Q: What is the target, and where does the binder sit?

A: It is a putative bacterial esterase. An 87-residue minibinder lies across several of its strands and the adjoining loops. All structures and binding outcomes here come from computation, not from measurement.

Q: The target's sequence is: MTENSTIWFKDYTLEYLEGLRNANMGVHIGIHFTEIGPDFLIANMPVDHRTTQPFGILHGGASCVLSETLGSVAAWMTIDPEIHRAVGIEINANHVRAVTQGNVIGICKPLHVGKRTQVWQTDISEIATGKRVAISRLTVAIIEQGSLSTQKEAVHLKNSE

The starting binder's sequence is: GLKAYDLAERYLASAQKAGGDDPEALEKARREYVADKLKFLEENPDYPNARNFRGSVELTPEEQERLKKIQEKNYAKYLEKKAKEKK

Predicted structure:
Amino acid sequence: MTENSTIWFKDYTLEYLEGLRNANMGVHIGIHFTEIGPDFLIANMPVDHRTTQPFGILHGGASCVLSETLGSVAAWMTIDPEIHRAVGIEINANHVRAVTQGNVIGICKPLHVGKRTQVWQTDISEIATGKRVAISRLTVAIIEQGSLSTQKEAVHLKNSE
Amino acid sequence: GLKAYDLAERYLASAQKAGGDDPEALEKARREYVADKLKFLEENPDYPNARNFRGSVELTPEEQERLKKIQEKNYAKYLEKKAKEKK
């Protein structure tokens, strides 16, 4: 990859990604993309009533939503959506520090971008202090967009029964 | 050390080195990150996110205005480039 090339399929913009925010959950809990780099994606998430567990600590599940959102969107940005789709198949996270207010930043970078499998790591940190909050990995399967013809076959089978 | 486009990680490392308890050191780290990033975006109008940086840290009104001017300038260059390609 050259200094001015990217791993993305198109010249995506933050405005485009904000319009897509395809995980309605991401919009609901305040996830916002803040930067698209040549091979990384960054988003913020608030630590408040939308994302905390009952005792006021950032919910580990919310961190997983941030990681899933970043990794899924990043993976989707690398493929031609006319011929492939990206499906998350495994996520893991290590939650290493409690946070009770402010915002966290997720920095998502690829560990592996293959034809059939991608692995994305998201490092989540407290913005105000720089302290690490979580380390997460998302595995994404890249599968063919044959689902349109498969959907037609399934509809025909269902209707014939 | 760090490559220019990894400035967010450089901010986080500087903030962590400040220990999380020194407001002046944290503010210094924030200001340096913003200044370095804005300078980088101004100097690299073809960089993929030159028009599309929102900032992961809070920007002062002055910093926000400078970002807006940089983005407007970079977009004008983009439009000029597109017009030449149509000729």

Taking the best design so far as the baseline, does G20D leave the target bound more firmly?

A: No, about as firmly, by prediction. The binder's loop residue Gly20 only grazes target Thr129, while Asp20 forms a salt bridge with target Lys131. Exposed charge pairs often gain little over contact with water, which may apply here. The baseline stays.

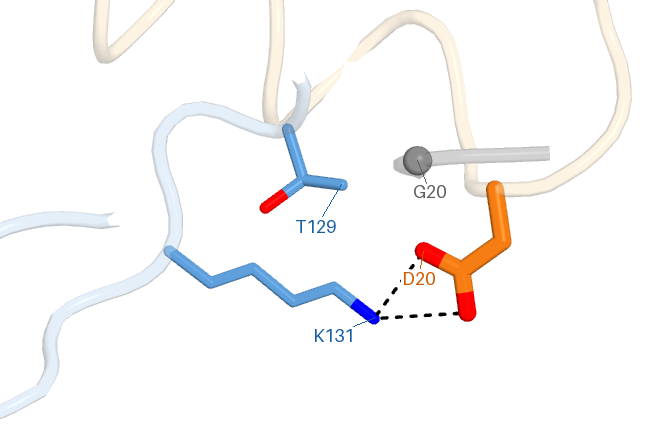
G20D beside target Thr129 and Lys131, with the old side chain gray, the new one orange and target residues blue, as in every close-up. Only one of the repeated predictions is pictured each time, with dashes for its possible hydrogen bonds; the text goes by what most predictions agree on, which may be fewer bonds.

Q: Is binding diminished in the L26F mutant?

A: Yes, predicted binding falls sharply. Leu26, in the binder's second helix, lightly touches target Ala128 and Thr129. With phenylalanine there, the binder cannot be placed reliably. The ring may be too bulky, though there are no dependable contacts to confirm that.

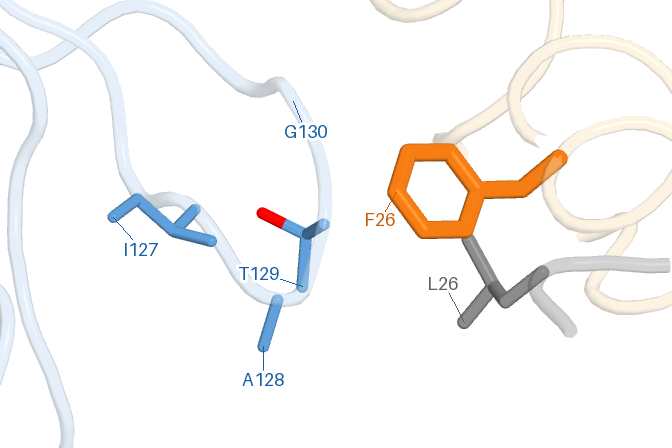
L26F with target Ile127, Ala128, Thr129 and Gly130.

Q: Is Y33E likely to strengthen binding?

A: No, it probably weakens it. Tyr33, also in the second helix, brushes target Glu35, whereas Glu33 holds no lasting contact. Small contacts appear elsewhere, but binder Ser56 loses its backbone hydrogen bond to target Asn44. Placing one acid near another is a plausible cause.

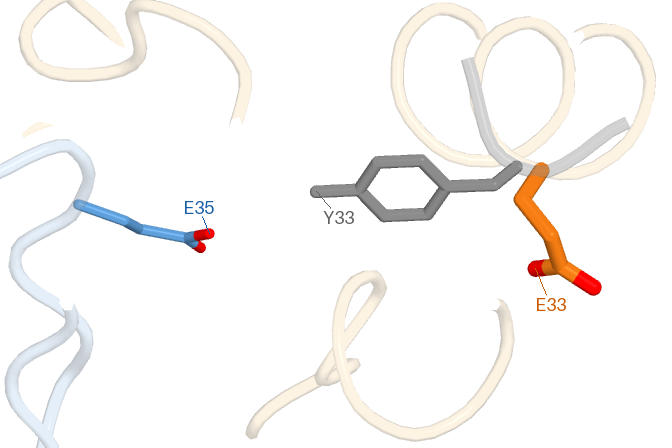
Y33E with target Glu35.

Q: What is the call on Y47F: keep, cut or indifferent?

A: Cut; modelled binding worsens. At this binder loop position, both rings rest against target Pro38. Only the hydroxyl is removed, so it presumably contributes something, but these contacts do not show what.

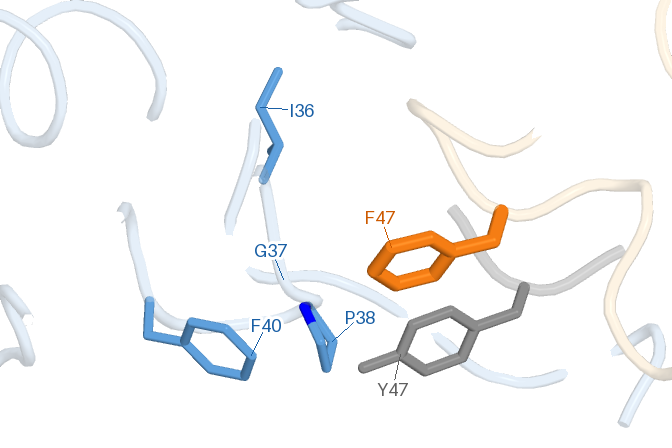
Y47F with target Ile36, Gly37, Pro38 and Phe40.

Q: Is the A8R mutant a stronger or weaker binder than the baseline?

A: Much weaker, as predicted. Ala8, in the binder's first helix, just reaches target Ile42 and Ile107. The mutant has no trustworthy bound arrangement. A long, charged arginine likely fits poorly against that hydrophobic surface.

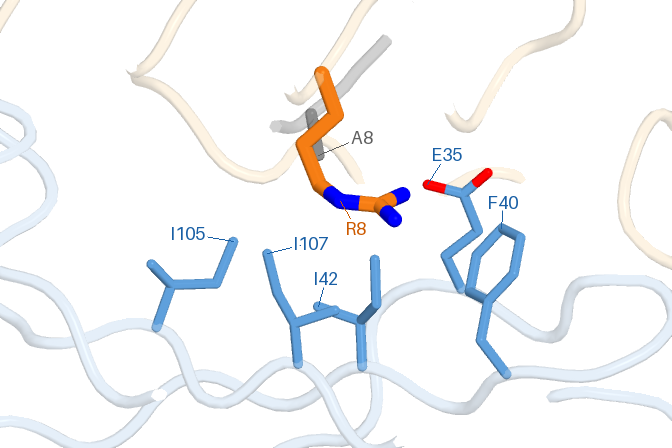
A8R with target Glu35, Phe40, Ile42, Ile105 and Ile107.

Q: Is N49A bad news for binding?

A: Neither good nor bad, computationally. The binder's loop residue Asn49 lies against target Ile36. Ala49 touches target Glu35 and makes a backbone-to-backbone hydrogen bond with Ile36, while binder Ser56 loses its bond to target Asn44. The asparagine side chain seems dispensable. The starting design remains the baseline.

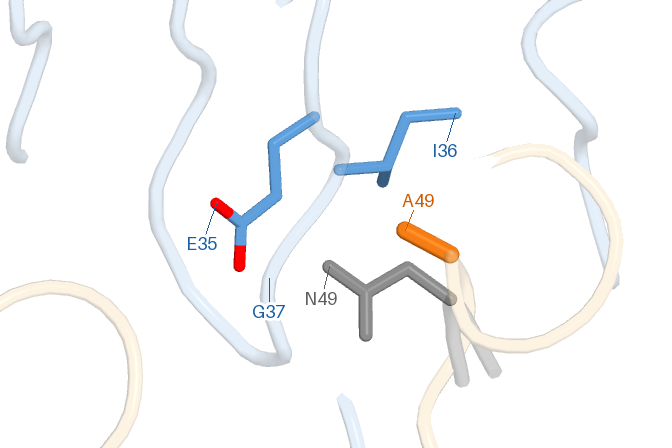
N49A with target Glu35, Ile36 and Gly37.

Q: Does S56F hold the target more firmly than the baseline does?

A: Yes, the prediction is firmer binding. Ser56, in a binder loop, hydrogen-bonds to target Thr34 and, through its backbone, to Asn44. Phe56 instead settles against target Ile105 and Ile127. Covering those hydrophobic side chains apparently outweighs the serine's polar contacts. This mutant becomes the baseline.

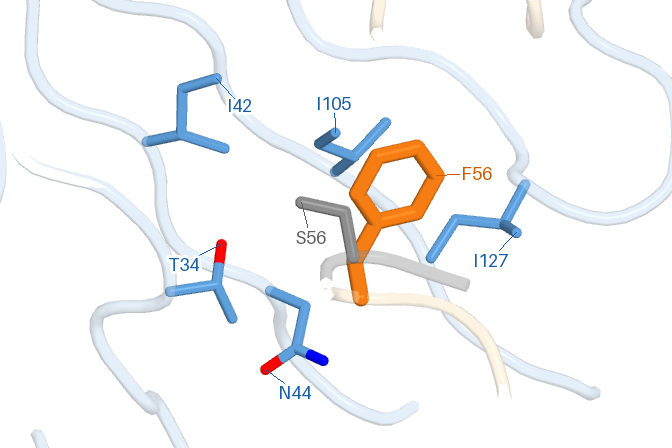
S56F with target Thr34, Ile42, Asn44, Ile105 and Ile127.

Q: Does Q16L diminish binding?

A: No, predicted binding is about level. In the binder's first helix, Gln16 and Leu16 both touch target Gly130 and share a backbone-to-backbone hydrogen bond with Thr129. Leucine also reaches target Lys131. Either residue can supply the backbone bond, which may explain the tie. Gln16 stays.

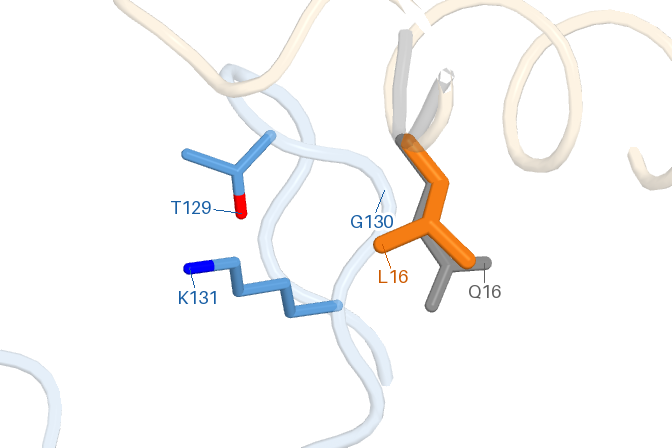
Q16L with target Thr129, Gly130 and Lys131.

Q: Should N49Y be expected to strengthen binding?

A: Yes, it should. In the current baseline, Asn49 touches target Leu14 and Ile36. Tyr49 spreads across target Thr6, Trp8, Ile36, Gly37 and Pro38, and hydrogen-bonds to Thr6. Binder Asn52 gains hydrogen bonds to the backbone of target Tyr12 and Leu14, although binder Arg51 loses its salt bridge with target Asp11. The ring probably covers surface that asparagine and alanine leave open. N49Y joins S56F in the baseline.

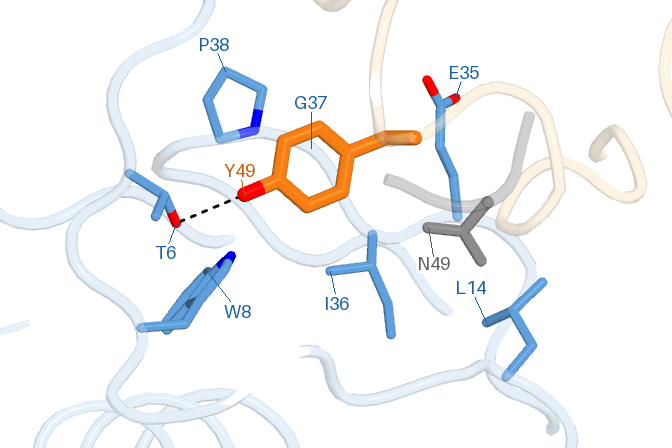
N49Y with target Thr6, Trp8, Leu14, Glu35, Ile36, Gly37 and Pro38.

Q: Keep, cut or indifferent on Y11G?

A: Cut; computed binding drops. Tyr11, in the binder's first helix, hydrogen-bonds to the backbone of target Ile127. Glycine makes no stable contact, and the salt bridge from binder Glu9 to target Lys109 also disappears. Besides removing the bond, glycine may loosen the helix.

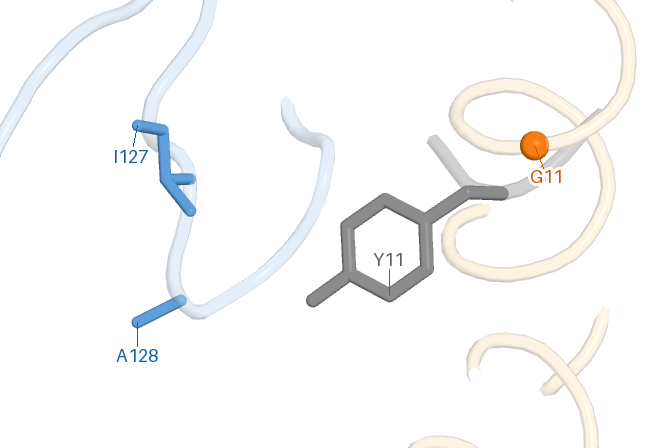
Y11G with target Ile127 and Ala128.

Q: Is the Y49H mutant stronger or weaker than the baseline?

A: Stronger, in the prediction. His49 gives up the tyrosine's contacts with target Thr6 and Trp8 but keeps Ile36, Gly37 and Pro38. Target Glu3 gains a hydrogen bond from the backbone of binder Ala4 and a contact with binder Tyr47. A smaller ring may cover the useful surface while letting its neighbors settle closer. His49 is carried forward.

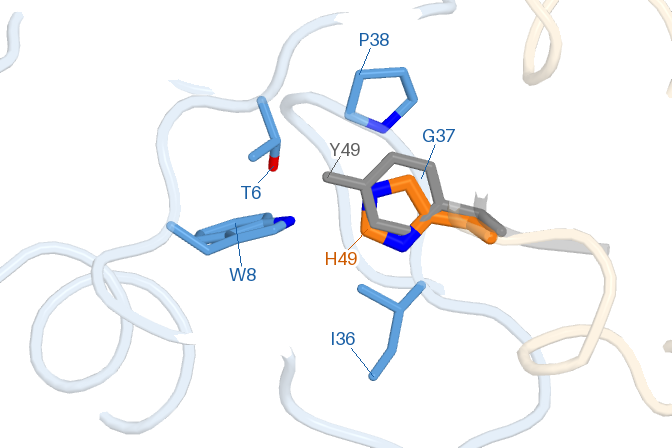
Y49H with target Thr6, Trp8, Ile36, Gly37 and Pro38.

Q: Does F40Y spell trouble for binding?

A: Yes, a large loss is predicted. Phe40, in the binder's second helix, only skims target Glu3, and Tyr40 has no persistent target contact. Binder Ala4 and Tyr47 lose Glu3, and binder Gln16 loses a hydrogen bond to the backbone of target Gly130. The added hydroxyl may disturb the binder's own packing, since so slight a direct contact hardly explains the result.

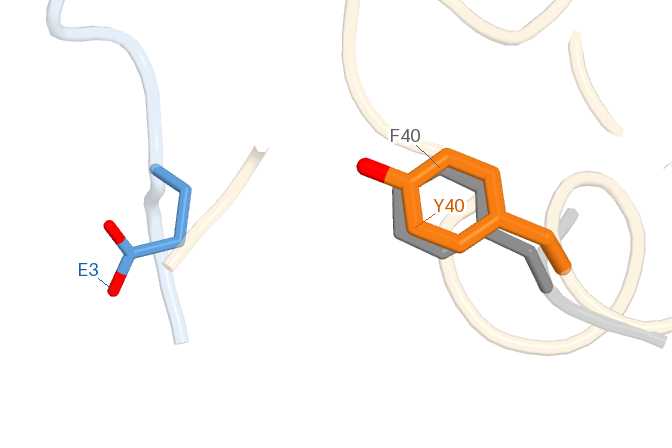
F40Y with target Glu3.

Q: Does F53H leave the target more firmly bound?

A: No, far less firmly, as modelled. The binder's loop residue Phe53 leans on target Glu35, while His53 merely grazes target Leu14 and Thr34. The same Glu3 and Gly130 contacts vanish as with F40Y. The larger, less polar ring may be needed to seat this loop.

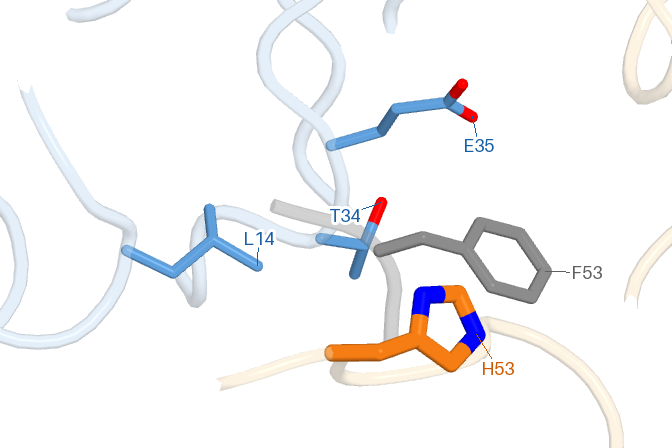
F53H with target Leu14, Thr34 and Glu35.

Q: Is binding diminished by the reversal F56S?

A: Yes, greatly, by prediction. Serine regains its hydrogen bond to target Thr34 but gives up Phe56's contacts with target Ile105 and Ile127 and its backbone bond to Asn44. This supports the idea that hydrophobic coverage matters here.

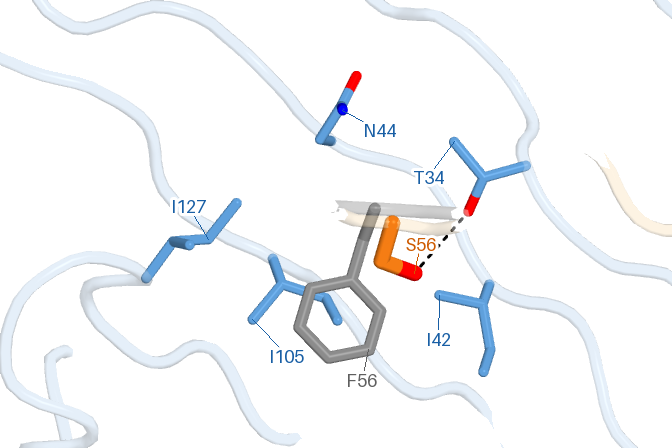
F56S with target Thr34, Ile42, Asn44, Ile105 and Ile127.

Q: Is F56N likely to improve binding?

A: No, it probably weakens it. Asn56 hydrogen-bonds to target Thr34 and Glu35 and touches Ile42 and Ile105, but loses Ile127 and the bond to Asn44. The binder's first helix also sheds contacts. Extra hydrogen bonds seem a poor trade for the ring, so Phe56 stays.

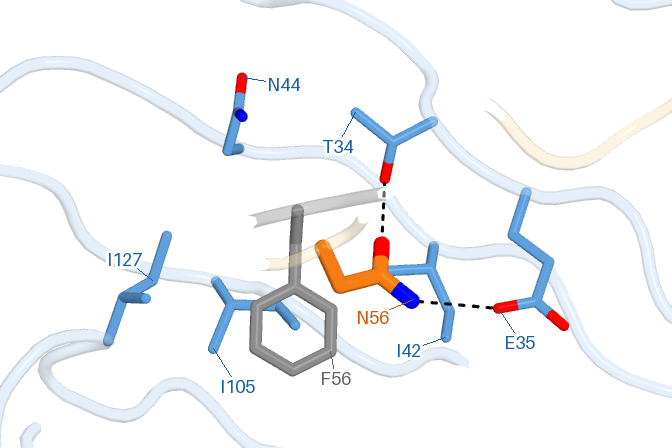
F56N with target Thr34, Glu35, Ile42, Asn44, Ile105 and Ile127.

Q: What is the call on Y78D?

A: Cut; predicted binding is far worse. Tyr78, in the binder's third helix, hydrogen-bonds to target Asp11. Asp78 replaces that bond with a nearby negative charge, which likely repels Asp11. Contacts with target Glu3 and Gly130 are lost too.

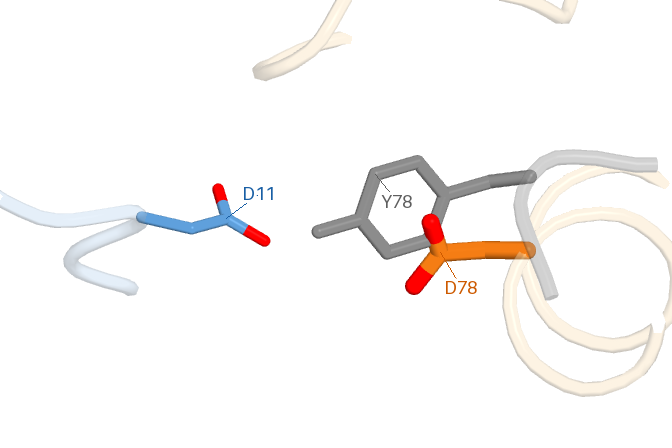
Y78D with target Asp11.

Q: Which design is best overall?

A: N49H+S56F, with a confidently modelled interface and far better predicted binding than the start. Its sequence is: GLKAYDLAERYLASAQKAGGDDPEALEKARREYVADKLKFLEENPDYPHARNFRGFVELTPEEQERLKKIQEKNYAKYLEKKAKEKK

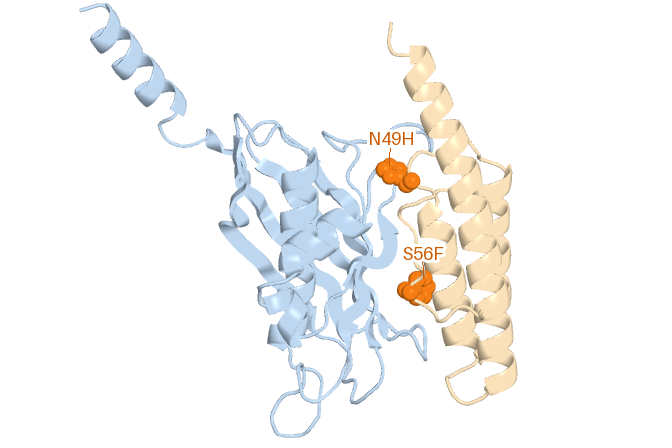
The final complex, with the target pale blue, the binder pale orange and the side chains that differ from the start as orange spheres.

Q: What does this target want from a binder?

A: The predictions favor a hydrophobic ring at binder position 56, against target Ile105 and Ile127, and a ring at 49, preferably histidine, over target Ile36, Gly37 and Pro38. They favor keeping the binder's Tyr11 and Tyr78 as hydrogen-bond partners, along with Leu26, Tyr33, Phe40, Tyr47 and Phe53. Positions 16 and 20 tolerate the edits tried, without gain.

They disfavor arginine in place of the binder's small Ala8, small polar residues at 56, and acids near target Asp11 or Glu35. Even lightly contacting positions such as 26 and 40 appear to resist modest increases in size.